The target was a DUF3805 domain-containing protein from Reichenbachiellaceae.

Target sequence: MIQKLFNFFKRPLKSEPIEYFTFPTGKSRIIFPRNWKMYAHKKGESTFTFFNKELDGILYASELTNKNPEYQYTRNKSLEINSENSPKLVNISKHGAVVYCKSDESANVTYKHFEIGLNQTLLQFTWMTPYPNDEKLNKEIELILGSAEIG

Starting binder: QLEKLLKLLRELAGDENAVFKLPGYSDEENKAISKFIRAILRKTEKPSSSSSEDDPYRPPFGEDEEDFLLLVFKMAIRYIERKQKKKEKQ

All structures and outcomes here were predicted computationally, and none was verified by experiment.

## Round 1

The starting binder received glutamine in place of Glu45, phenylalanine in place of Tyr57, asparagine in place of Asp67 and glutamate in place of Phe68. It ranked far lower and could not be placed reliably on the target. In the parent, Phe68 lay against target Tyr39, Thr49, Phe51 and Ile58. A charge on this largely nonpolar patch was a plausible cause, although the edits also removed the charge that paired Asp67 with target Lys37.

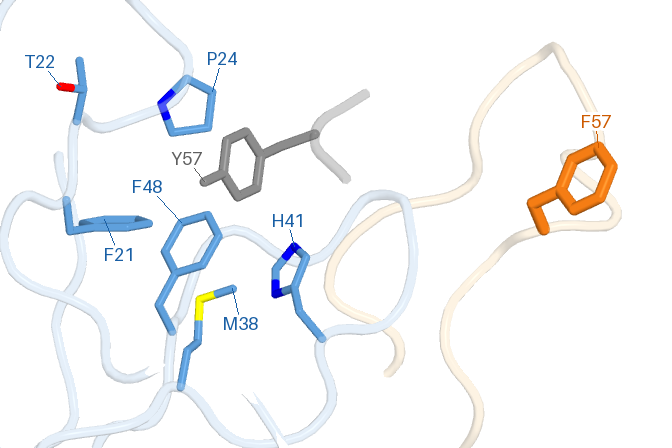
Phenylalanine (orange) in place of Tyr57 (gray), overlaid on the parent's pose near target Phe21, Pro24 and Phe48 (blue). Here and below, any dashes link polar atoms that lie close in one sampled model; the description keeps to bonds found in a majority of the models.

## Round 2

Methionine in place of Ile40, leucine in place of Glu45, glutamine in place of Glu63 and asparagine in place of Arg78 left the ranking about level, and the parent was retained. Met40 kept contact with target Met128 and added Ile58 and Val109, while Leu45 reached target Tyr39. These gains may have offset the lost salt bridges from binder Arg78 and Asp64 to target Asp56 and Lys37, respectively.

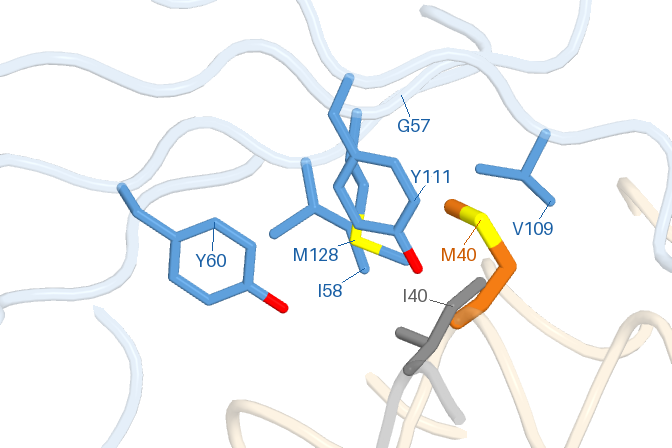
Methionine in place of Ile40, with target Ile58, Val109 and Met128.

## Round 3

With valine in place of Ala39 and histidine in place of Met75, the binder was predicted to bind far worse, and its pose was uncertain. Met75 had rested on target Asp56, Gly57, Ile58 and Met128, whereas Ala39 had only grazed the target. A rigid, polar ring may have fitted poorly where flexible methionine sat, or the branched valine may have strained the binder's second helix.

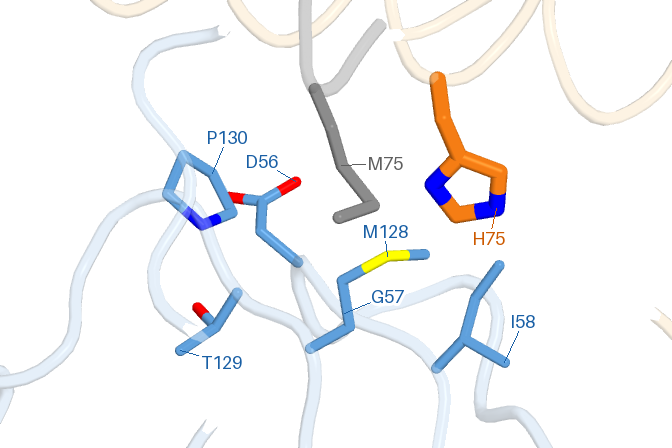
Histidine in place of Met75, with target Asp56, Gly57, Ile58 and Met128.

## Round 4

This round combined phenylalanine in place of Leu2, methionine in place of Leu22, lysine in place of Ile40 and asparagine in place of Asp64. The variant ranked far worse, with no dependable pose. Leu2 and Leu22 had made no consistent target contact. The likelier liabilities were a charge where Ile40 had met nonpolar target Met128, and removal of Asp64's salt bridge to target Lys37.

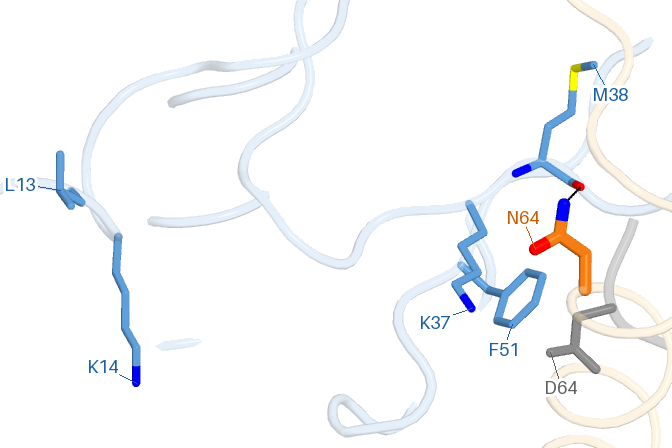
Asparagine in place of Asp64, with target Lys37 and Met38.

## Round 5

Valine in place of Pro47 and glutamine in place of Leu71 were expected to enhance affinity greatly, and both were carried forward. Gln71 kept leucine's contacts with target Phe51 and Lys53 and added hydrogen bonds to the backbone of target Asn52 and Leu55, which a hydrocarbon side chain cannot make. Pro47 had only brushed target Glu45; in the shifted pose, Val47 lay against target Tyr39. Removing proline may also have steadied the second helix, but the two contributions could not be separated.

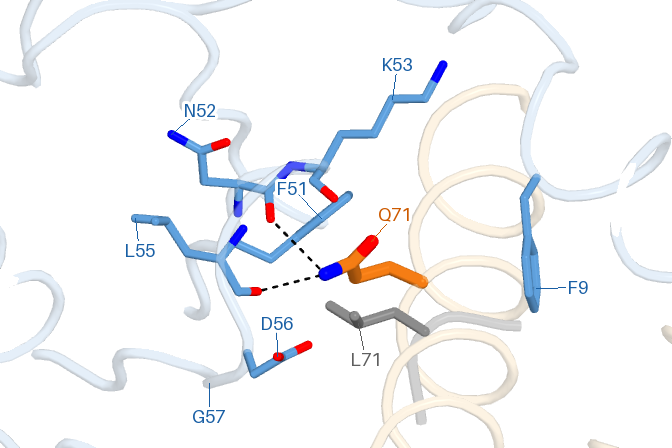
Glutamine in place of Leu71, with target Phe51, Asn52, Lys53 and Leu55.

## Round 6

The new parent received valine in place of Ala39, alanine in place of Asp64, glutamine in place of Met75 and aspartate in place of Tyr79. The result ranked far lower and lacked a reliable pose. Asp64 had hydrogen-bonded to the backbone of target Ala40, and Tyr79 had touched target Asn108, Pro130 and Tyr131. As in round 3, Val39 accompanied a more polar residue at binder position 75, so either could have contributed.

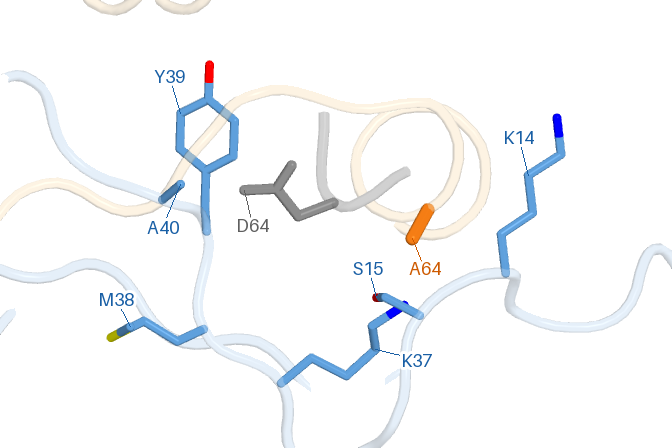
Alanine in place of Asp64, overlaid on the parent's pose near target Tyr39 and Ala40.

## Round 7

Serine in place of Gly62 and arginine in place of Glu65 were predicted to destabilize the complex. Binder position 62 had no lasting target contact before or after, and Arg65 still touched target Tyr39. However, the pose moved, breaking Asp64's hydrogen bond to target Ala40 and binder Glu66's salt bridge to target Lys14. Reduced loop flexibility or the charge reversal may have acted indirectly.

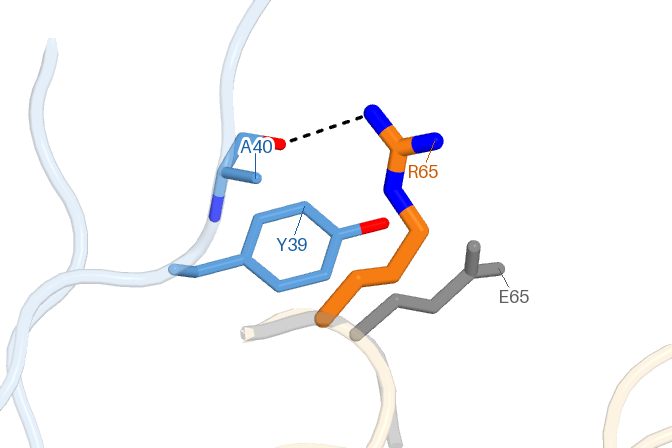
Arginine in place of Glu65, with target Tyr39 and Ala40.

## Round 8

A variant with serine in place of Asp64 and arginine in place of Glu65 ranked lower. Ser64 hydrogen-bonded to the backbone of target Met38 and Ala40 but lacked aspartate's packing against target Tyr39 and Ala40, and binder Asp67 lost target Lys37. Arg65 was common to this round and the previous one, which suggested a cost even though its contact with target Tyr39 persisted.

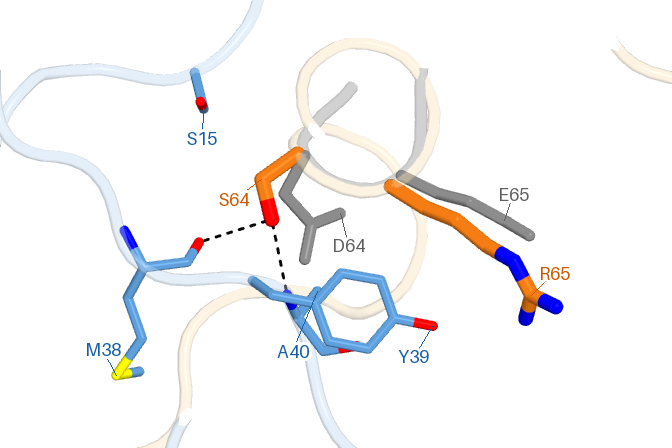
Serine in place of Asp64 and arginine in place of Glu65, with target Met38, Tyr39 and Ala40.

## Round 9

Proline in place of Phe36 and tyrosine in place of Glu63 were expected to reduce affinity sharply. As the pose shifted, binder position 36 exchanged target Pro130 for Ala107, and position 63 exchanged target Lys14 for Ser15, Tyr39 and Ala40. Contacts with target Lys37 and Phe9 were lost elsewhere. Proline lacks the backbone hydrogen-bond donor that helices use and may have distorted the second helix.

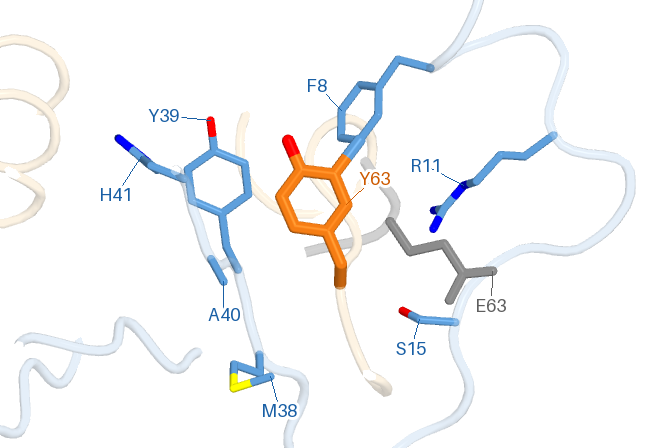
Tyrosine in place of Glu63, with the parent overlaid on the new pose near target Ser15, Tyr39 and Ala40.

## Round 10

The edits were valine in place of Ile40, tyrosine in place of Phe68, asparagine in place of Phe73 and valine in place of Tyr79. Together they ranked far worse. Val40 still reached target Met128, but Tyr68 lost target Thr49, Val79 lost target Tyr131, and Asn73 gave up target Leu5 and Phe9. Binder Leu2 and Leu5 also left target Phe8, pointing to a broad loss of nonpolar packing.

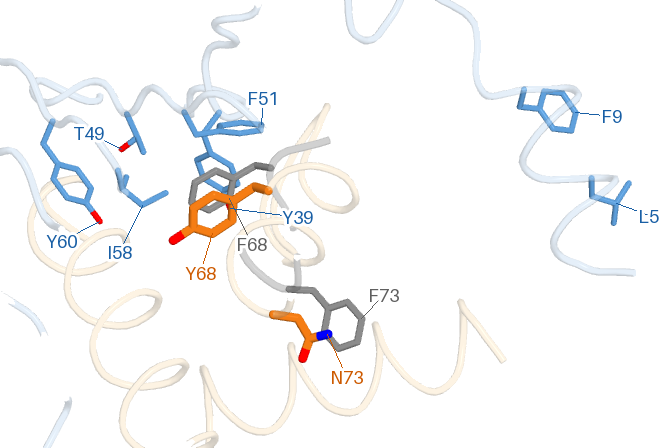
Tyrosine in place of Phe68 and asparagine in place of Phe73, with target Leu5, Phe9, Tyr39 and Phe51.

## Round 11

With histidine in place of Phe73 and tryptophan in place of Arg82, the design was predicted to bind worse. Trp82 touched target Tyr131 as arginine had, whereas His73 no longer held target Leu5 and Phe9, and the pose moved. Like round 10, this suggested that these nonpolar target residues were poorly served by a polar partner.

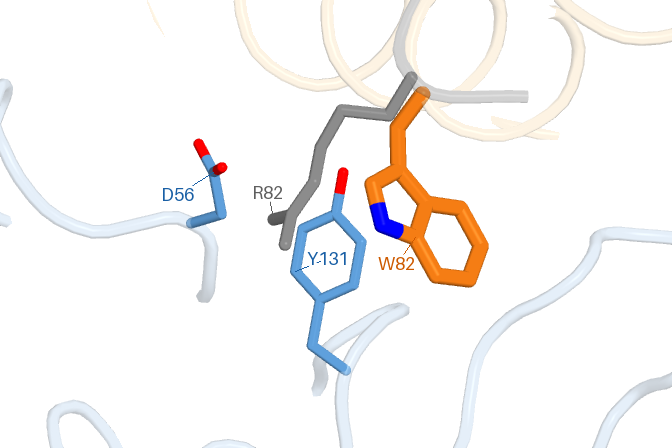
Tryptophan in place of Arg82, with target Asp56 and Tyr131.

## Round 12

Tyrosine in place of Leu2 and methionine in place of Pro23 ranked lower. Tyr2 kept contact with target Phe8 and added Arg11, while Met23 lost proline's contact with target Met1. These small changes did not clearly explain the result; proline may have helped to shape the binder's loop.

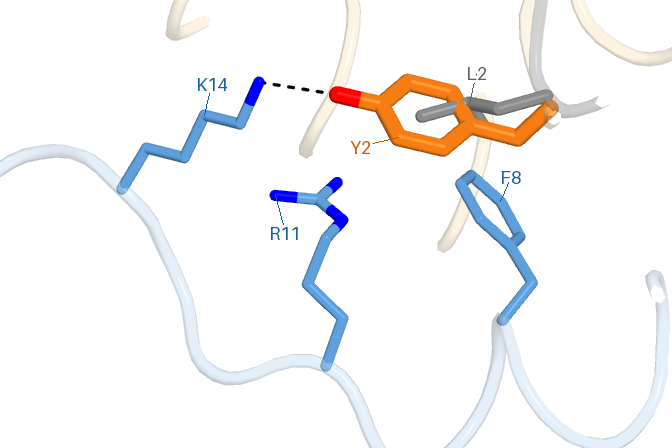
Tyrosine in place of Leu2, with target Phe8 and Arg11.

## Round 13

Tyrosine in place of Pro23, tyrosine in place of Lys46, methionine in place of Phe68 and proline in place of Lys74 were predicted to destabilize the complex severely. No trustworthy pose emerged. Lys46 had touched target Tyr39 and His41, and Lys74 had touched target Phe9. Proline probably disrupted the third helix, and losing Phe68's ring beside target Tyr39 and Phe51 may have added to the cost.

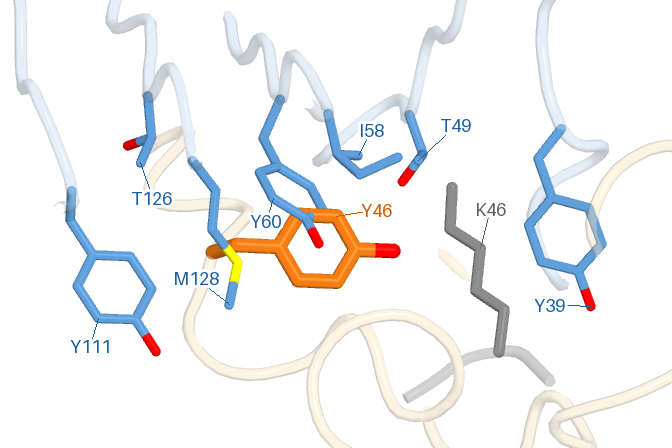
Tyrosine in place of Lys46, overlaid on the parent's pose with target Tyr39, Thr49 and Tyr60.

## Round 14

Glutamine in place of Asp64 and arginine in place of Lys74 made little difference to the ranking and were not kept. Gln64 lost the hydrogen bond to target Ala40. Arg74 stayed against target Phe9 and bonded to the backbone of target Phe8 and Arg11, but approached the like charge of target Lys53. Gains and losses may have cancelled.

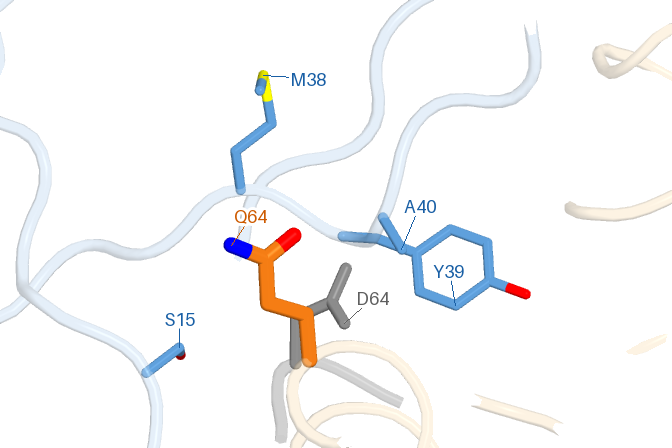
Glutamine in place of Asp64, with target Ser15, Met38 and Ala40.

## Round 15

The parent received arginine in place of Ser48, valine in place of Glu63, arginine in place of Lys74 and leucine in place of Tyr79. This design ranked higher and became the parent.

Ser48 had lacked a steady partner, whereas in the shifted pose Arg48 lay against target Tyr39, bonded to the backbone of target Ala40 and formed a salt bridge with target Glu45. Binder position 63 left target Lys14 for Lys37 and Phe51, and its backbone paired with target Met38 and Ala40, consistent with valine's preference for extended conformations. Arg74 only skimmed target Lys53, and Leu79 stayed against target Asn108 and Tyr131 without tyrosine's hydrogen bond. Arg48 and Val63 were thus plausible contributors, though neither was tested alone.

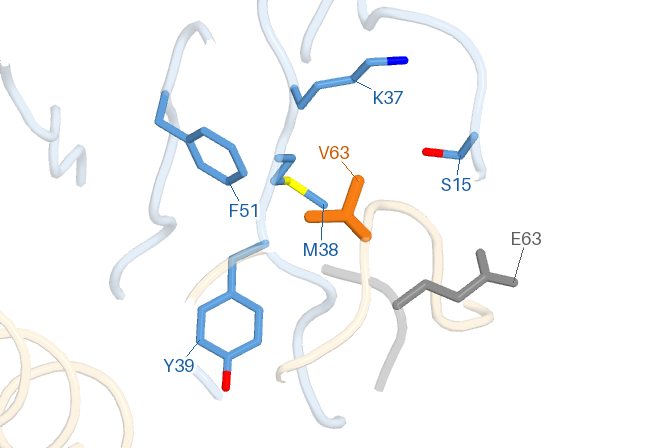
Valine in place of Glu63, with the parent overlaid on the new pose near target Lys37, Met38 and Phe51.

## Round 16

Tyrosine in place of Lys43 and isoleucine in place of Met75 left predicted binding essentially unchanged, so the parent stood. Both kept the earlier contacts, with Tyr43 adding a hydrogen bond to target Thr126 and Ile75 reaching target Pro130. The additions brought no evident benefit, but suggested that both sites tolerated other side chains with substantial nonpolar surface.

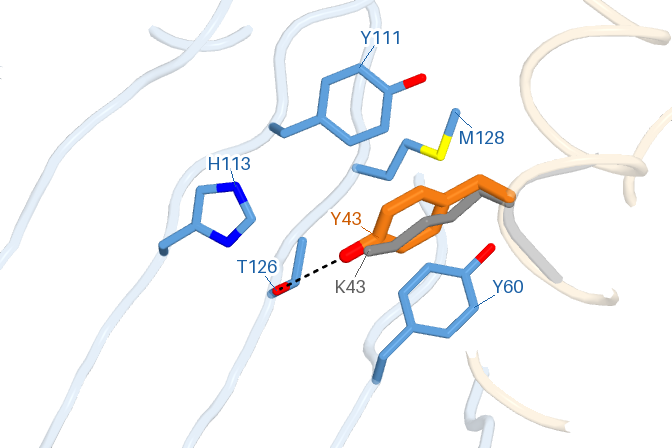
Tyrosine in place of Lys43, with target Tyr60, Tyr111, Thr126 and Met128.

## Round 17

With methionine in place of Leu5, alanine in place of Val63, aspartate in place of Gln71 and serine in place of Arg78, the binder ranked far lower. Met5 reached target Phe9 in an altered pose, but Ala63 lost the backbone pairing with target Met38 and Ala40, and Ser78 lost the salt bridge to target Asp56. Asp71 bonded to target Tyr39 instead of the backbone of target Asn52 and Leu55, perhaps because aspartate is shorter and lacks glutamine's amide donor.

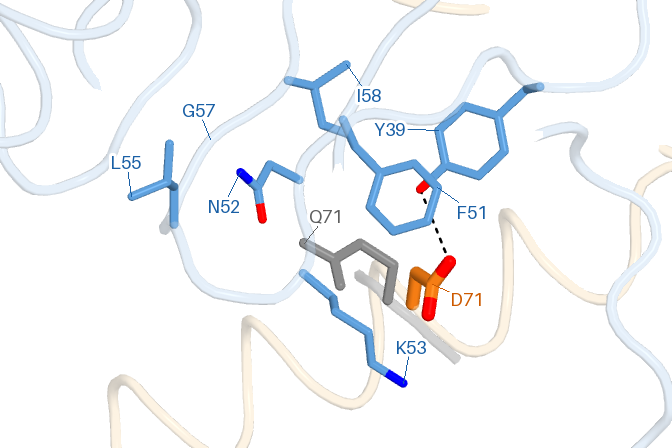
Aspartate in place of Gln71, with target Tyr39, Phe51, Asn52 and Leu55.

## What the predictions favored

The best design came from round 15 and ranked far higher than the start, with a confidently predicted interface. It carried Val47 and Gln71 from round 5, together with Arg48, Val63, Arg74 and Leu79.

Final binder: QLEKLLKLLRELAGDENAVFKLPGYSDEENKAISKFIRAILRKTEKVRSSSSEDDPYRPPFGVDEEDFLLQVFRMAIRLIERKQKKKEKQ

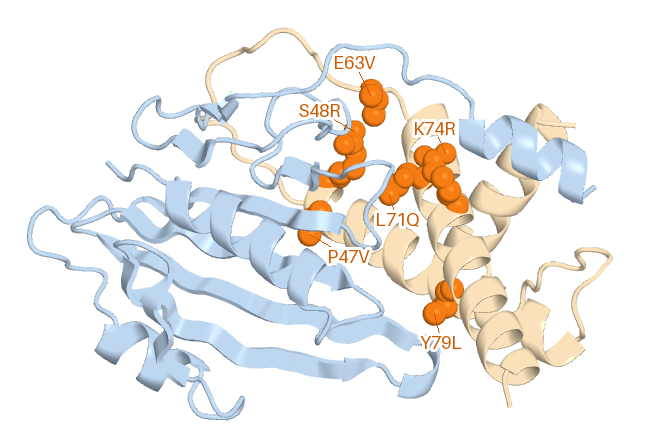
The final complex, with the target pale blue, the binder pale orange and side chains that differ from the start as orange spheres.

The predictions favored a nonpolar center: phenylalanine at binder position 68 against target Tyr39, Phe51 and Ile58, and methionine or isoleucine at positions 40 and 75 against target Met128 and Ile58. Lysine or tyrosine suited position 43 beside target Tyr60 and Tyr111. Around this center, they favored binder Gln71 and Val63 bonding to the target's backbone, and binder Arg48 and Arg78 pairing with target Glu45 and Asp56.

The features to avoid, all inferred from combined edits, were charged or more polar residues at binder positions 40, 68, 73 and 75, arginine at 65, short side chains at 71 and 78, and proline within the interface helices.